Researcher: The target is PCP from Streptomyces: MDTSTSTGDQELRAQVRDAVAQLLGTAPGEIPDDANLILLGLGSLEVMRLSSRWRRGGFPVDFDSLLSDPTVTGFSRALAEAKARSETTGGAA

The starting nanobody, numbered sequentially along its chain, is: QVQLQESGGGLVQAGGSLRLSCAASERSSSIRAVGWFRQGPGKEREFAAAILWLGGRTYYADSVKGRFTISRDNDKNTVYLQMNSLKPDDTAVYYCAARKSALVPTLFEESRYAYWGQGTQVTVSS

Predicted starting complex, target first:
């Protein structure tokens, strides 16, 4: 459950929830933010596909970082951190 | 529409084994899981086992765990239920069902299954 987040964080969390819901074949509202997505039915292949898709979309997440906290909250944090790192290094490059 | 057909039911003595098959009329990209349900005499229909289509993870009701094994044959659009160490309490009509969701906590909820077979009778004599 979101308590207090910025608009950008809310959009990112919604994106994660929608992507996970599509892979699971369920409604986004049926996925609690802190539930373990692997236990909900998301497999390692789905996580690998998500990491690849997000990297192509400008979020250079690592597969291992997604698996370290496989929740909507954890994925959202990983994406936000990856984007922040990319913008810092991309400014130098 | 996916159509499901169970086969392999019959009469078997307690302690025996039986393998049920569930054949799908066509491959459907929307199917995420297949389950077996059973309804014994005078009882409500209950979950027995399910298999996730991607990755093949399996889940069982406590009453059949260790005795039943669900599996699938990707080439034949067929799911199997191997039933070992059968007991008279396993007597039931067994139904194959398919669903569009891989959401594991809801695998026991029959209302979540979109397609159903007509059922096959299994009778276990003492």

Modeller: All structures and effects on binding here come from computer predictions, not laboratory measurements.

Researcher: Does R112W give stronger binding than the starting design?

Modeller: No, predicted binding weakens sharply. The binder's R112, in CDR3, forms a salt bridge with the target's E30. Tryptophan has no charge to sustain that pairing, and the mutant finds no reliable placement.

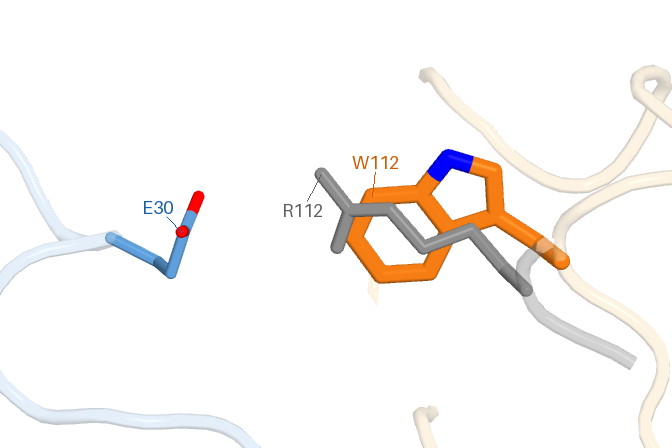
R112W beside target E30, with the old side chain gray, the new one orange and target residues blue. Each close-up shows one of several predicted models, with close polar atoms joined by dashes; the description keeps to bonds found in a majority of the models.

Researcher: Does R32M+A102F favor or disfavor binding?

Modeller: It strongly disfavors predicted binding. R32 in CDR1 hydrogen-bonds to the backbone of target Q22 and L23, while A102 in CDR3 pairs backbone to backbone with target L24. The mutant's pose is uncertain, and either mutation could be responsible.

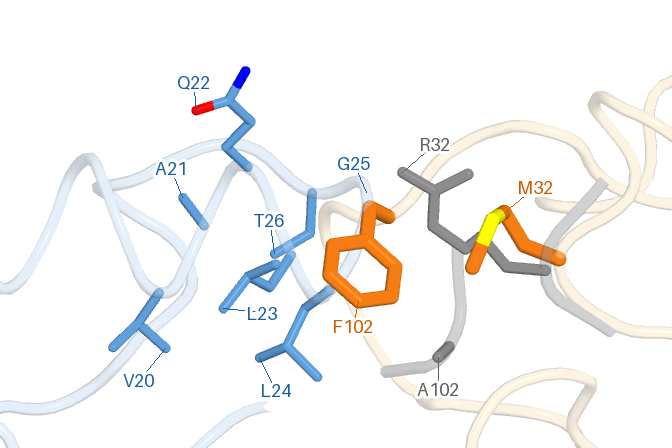
R32M+A102F laid onto the earlier pose, near target Q22, L23 and L24.

Researcher: Does A102W loosen the binder's hold?

Modeller: Yes, the predicted hold is greatly reduced, with no dependable pose. A bulky, rigid ring may be hard to accommodate where the binder's backbone meets target L24.

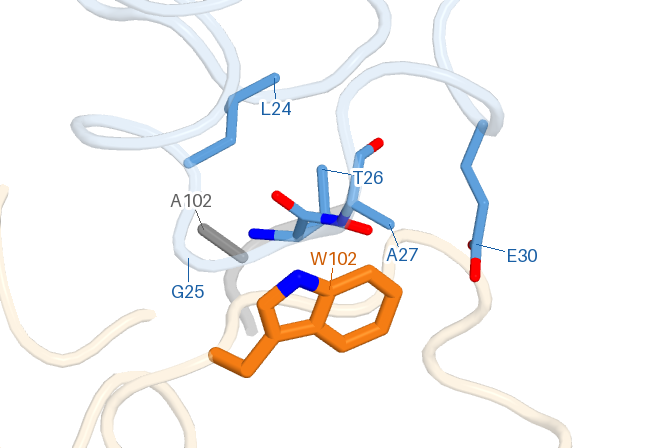
A102W laid onto the earlier pose, near target L24, G25 and T26.

Researcher: Is the L103F mutant worse at binding?

Modeller: No, it's predicted to be better, and becomes the best design so far. Leucine at this CDR3 position rests against target E30 and L40. Phenylalanine keeps both and reaches T26, while the binder's S101 gains packing and a backbone hydrogen bond at target G25. The broader ring probably covers this patch more fully.

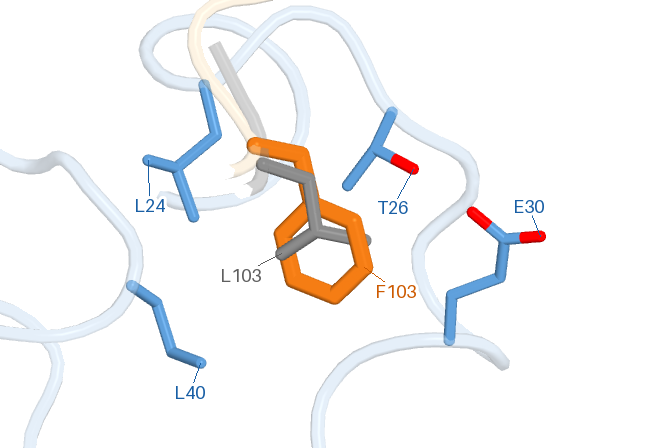
L103F among target L24, T26, E30 and L40.

Researcher: Tell me if adding S101W compromises binding.

Modeller: Yes, predicted binding is badly compromised. Serine, in CDR3, lies against target G25 and hydrogen-bonds to the backbone of L24 and G25. Tryptophan leaves no convincing pose, suggesting that this close approach suits a small polar side chain.

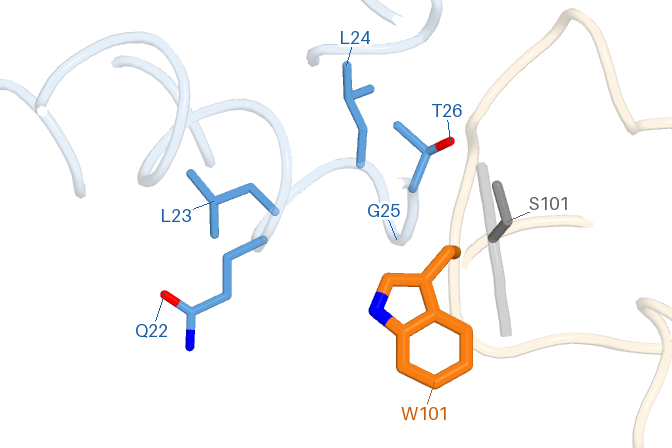
S101W near target L23, L24 and G25.

Researcher: What does F103L+P105I do to binding?

Modeller: It greatly weakens predicted binding, and the placement becomes unreliable. The mutant gives up the ring touching target T26, E30 and L40, and a CDR3 proline that also touches L40. Since the starting design has an interface with leucine at 103, losing the proline probably contributes.

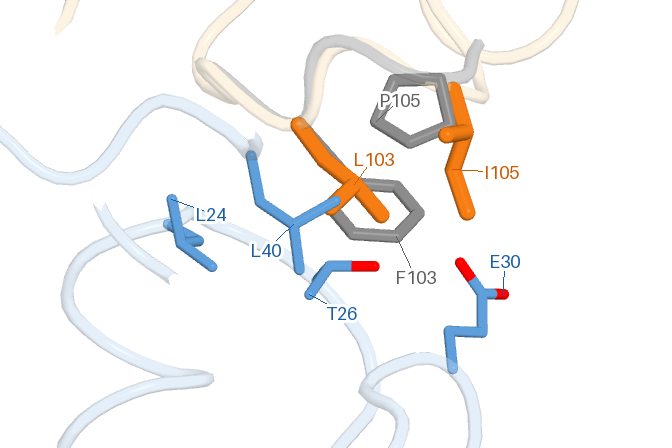
F103L+P105I near target T26, E30 and L40.

Researcher: Does F103R bind more strongly than the best design so far?

Modeller: No, predicted binding falls steeply, without a trustworthy pose. Although target E30 offers an opposite charge nearby, the binder's position 103 apparently needs nonpolar packing against L40, which leucine and phenylalanine both supply.

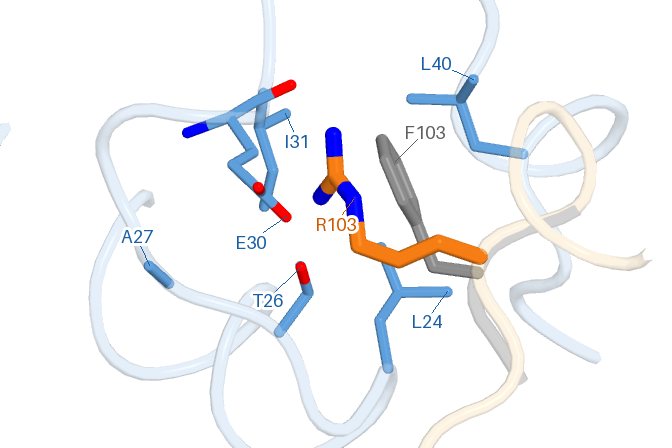
F103R laid onto the earlier pose, near target T26, E30 and L40.

Researcher: Is R112Q favorable or unfavorable for binding?

Modeller: Unfavorable, in the predictions. The salt bridge to target E30 disappears, and glutamine makes no lasting contact in its place. With tryptophan also faring poorly, arginine's charge and reach seem to matter.

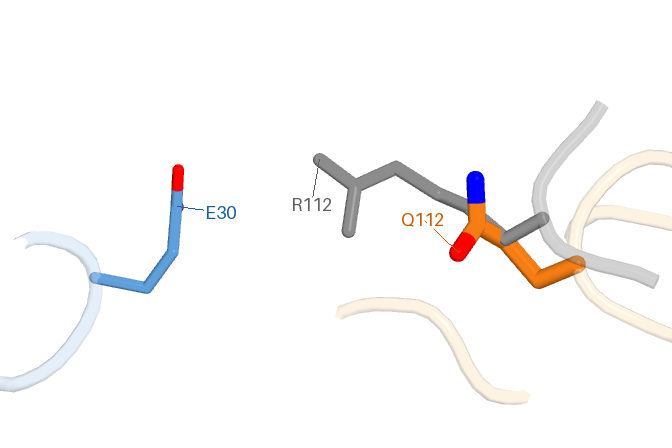
R112Q beside target E30.

Researcher: Does L54V+V104M reduce the hold on the target?

Modeller: Yes, the modelled hold drops sharply. L54 in CDR2 leans on target E46, while V104 in CDR3 both packs against target L40 and pairs with its backbone. The mutant has no well-defined pose, and the two effects can't be separated.

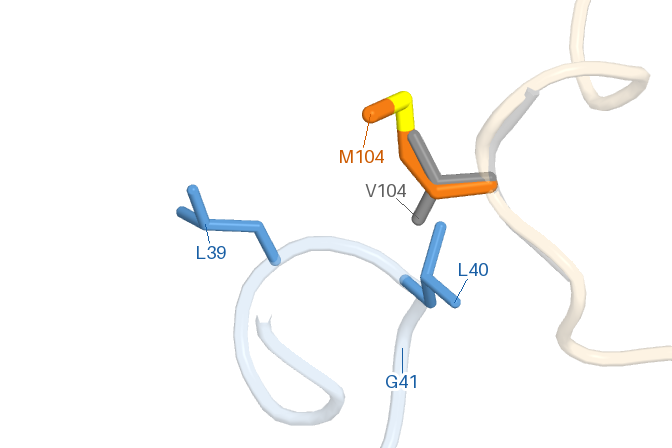
V104M near target L39, L40 and G41.

Researcher: Is L54S+E109K a worse binder than the best design so far?

Modeller: No, it's computed to be better, so both mutations join L103F. Serine replaces leucine's packing on target E46 with a hydrogen bond, a plausible match for a carboxylate. Position 109 in CDR3 makes no persistent contact as either glutamate or lysine, though the added positive charge might suit this acidic target. Neither mutation can take the credit alone.

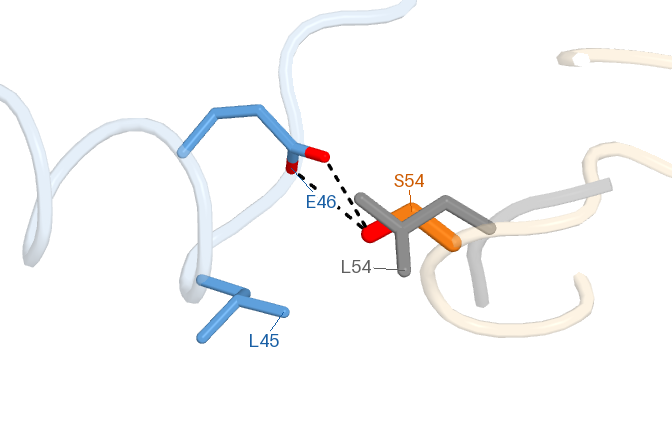
L54S near target L45 and E46.

Researcher: Does A102D compromise binding?

Modeller: Yes, severely, according to the prediction. Alanine's backbone bond to target L24 gives way to an uncertain pose. Aspartate may be unwelcome because it puts negative charge near that leucine and the target's acidic E46.

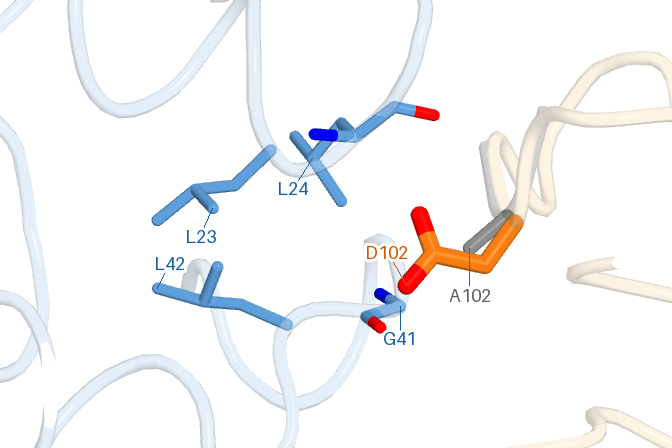
A102D laid onto the earlier pose, near target L23, L24, G41 and L42.

Researcher: What does A102V do to binding?

Modeller: It weakens predicted binding. Valine keeps the backbone bond to target L24 and adds packing on L24 and G41, and the binder's F103 gains packing and a backbone bond with L24 too. However, the binder's S54 loses its hydrogen bond to target E46. That loss may outweigh the gains, though the contacts don't settle it.

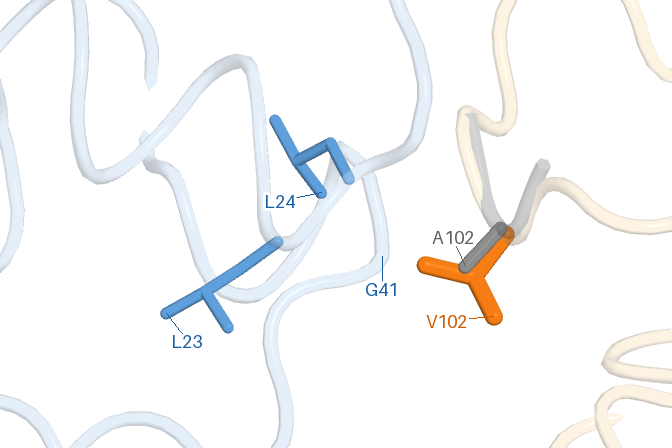
A102V among target L23, L24 and G41.

Researcher: Does P105F bring stronger binding?

Modeller: No, predicted binding is far weaker. Proline sits against target L40, whereas phenylalanine yields no credible pose. Proline also restricts the backbone, so replacing it may disturb the shape of CDR3.

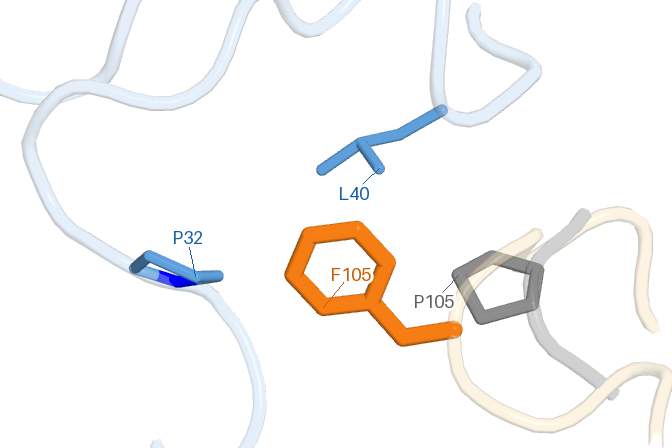
P105F near target P32 and L40.

Researcher: Does P105M help or hinder binding?

Modeller: It hinders predicted binding greatly. Methionine still touches target L40 and reaches P32, and the binder's F103 picks up target L24. But CDR2 loses two hydrogen bonds, from S54 to target E46 and from R57 to the backbone of target L42. Extra packing here seems to come at the expense of the fit elsewhere.

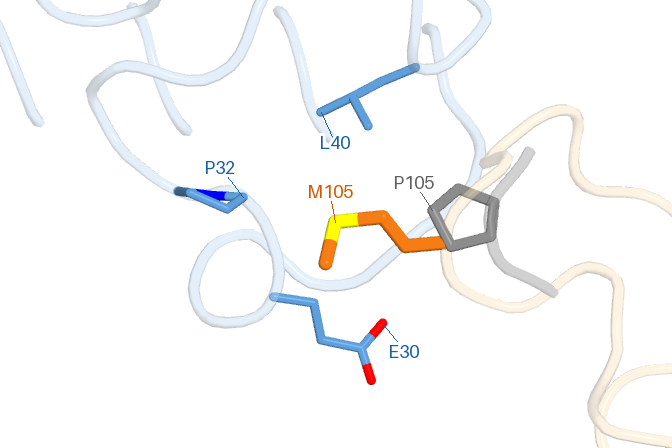
P105M near target E30, P32 and L40.

Researcher: Does P105V weaken the hold?

Modeller: Yes, the predicted hold is much reduced. Valine is close to proline in size, yet only grazes target L40. Every replacement so far fares badly, which points to proline's ring and backbone constraint rather than nonpolar character alone.

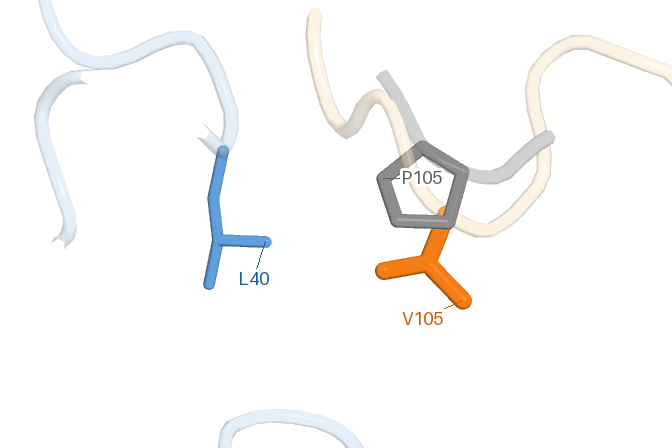
P105V beside target L40.

Researcher: Is the A102R mutant worse than the best design so far?

Modeller: No, it's predicted to be better, and is carried forward. Arginine keeps the backbone bond to target L24, packs against L24 and E46, hydrogen-bonds to the backbone of G41 and forms a salt bridge with E46. The binder's F103 gains packing and a backbone bond with target L24, while its R32 loses a hydrogen bond to target L23.

Valine brings those same F103 gains, so arginine's polar contacts are the likelier advantage. Its slender, flexible chain can apparently carry positive charge to target E46 from a spot that rejects tryptophan and aspartate.

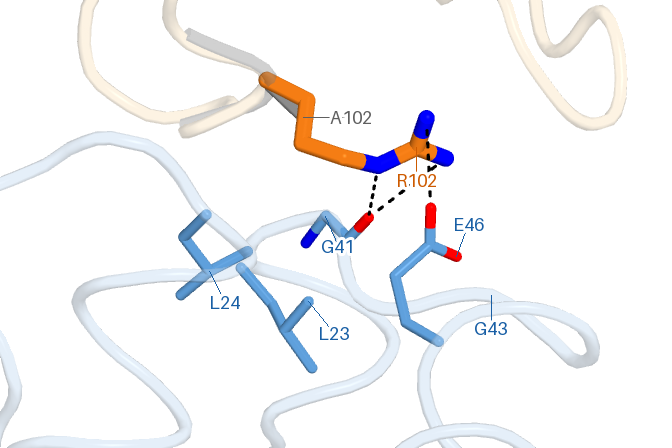
A102R among target L24, G41, G43 and E46.

Researcher: Tell me whether R32V+L52N compromises binding.

Modeller: Yes, predicted binding suffers heavily, and no clear pose remains. In the best design so far, the binder's R32 only brushes target L23, and its L52 in CDR2 only brushes target G41. Such light contacts don't explain the drop, and neither mutation can be singled out.

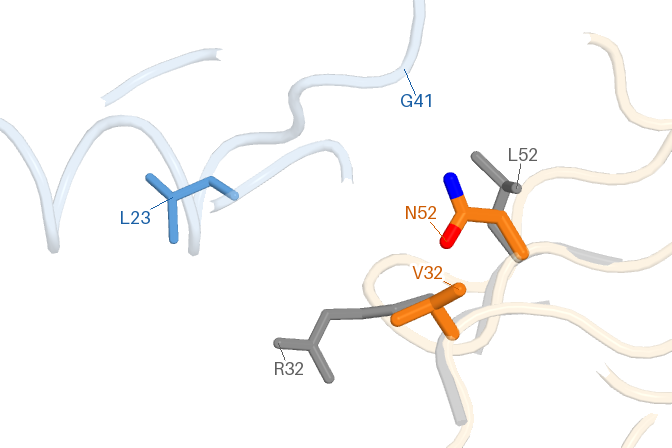
R32V+L52N laid onto the earlier pose, near target L23 and G41.

Researcher: Which design comes out best overall?

Modeller: The one carrying L54S+A102R+L103F+E109K, which has a confidently modelled interface and is predicted to bind far better than the start: QVQLQESGGGLVQAGGSLRLSCAASERSSSIRAVGWFRQGPGKEREFAAAILWSGGRTYYADSVKGRFTISRDNDKNTVYLQMNSLKPDDTAVYYCAARKSRFVPTLFKESRYAYWGQGTQVTVSS

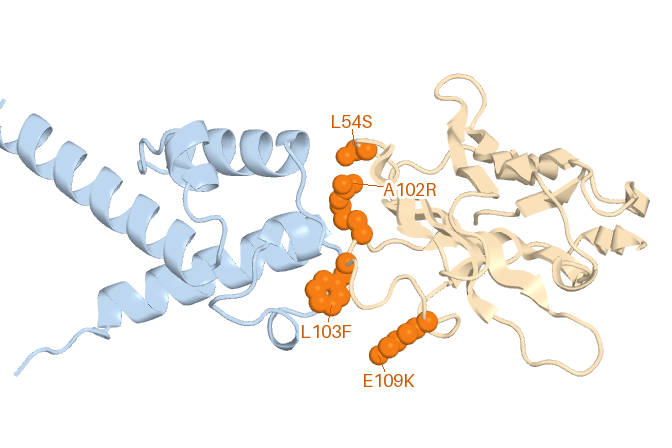
The final complex, with the target pale blue, the binder pale orange and side chains that differ from the start as orange spheres.

Researcher: What does this target want from a binder?

Modeller: The predictions favor a CDR3 stretch, positions 101 to 105, that combines backbone hydrogen bonds with close packing around target L24 and L40. They favor a small polar serine at 101 against target G25, arginine at 102 reaching target G41 and E46, and phenylalanine at 103 covering target L24, T26, E30 and L40. Valine at 104 and proline at 105 complete the contact with target L40.

Around that stretch, the binder's R112 pairs with target E30, and its R57 bonds to the backbone of target I38, G41 and L42. S54 and K109 are supported only as a pair, and neither is among the final design's main contacts.

The predictions argue against tryptophan at 101 or 102, aspartate or valine at 102, arginine at 103, losing the charge at 112 and replacing P105. The paired results also urge caution at binder positions 32, 52 and 104. Extra contact alone is no guarantee: the favored side chains match the target's local shape and charge while leaving the backbone pairing intact.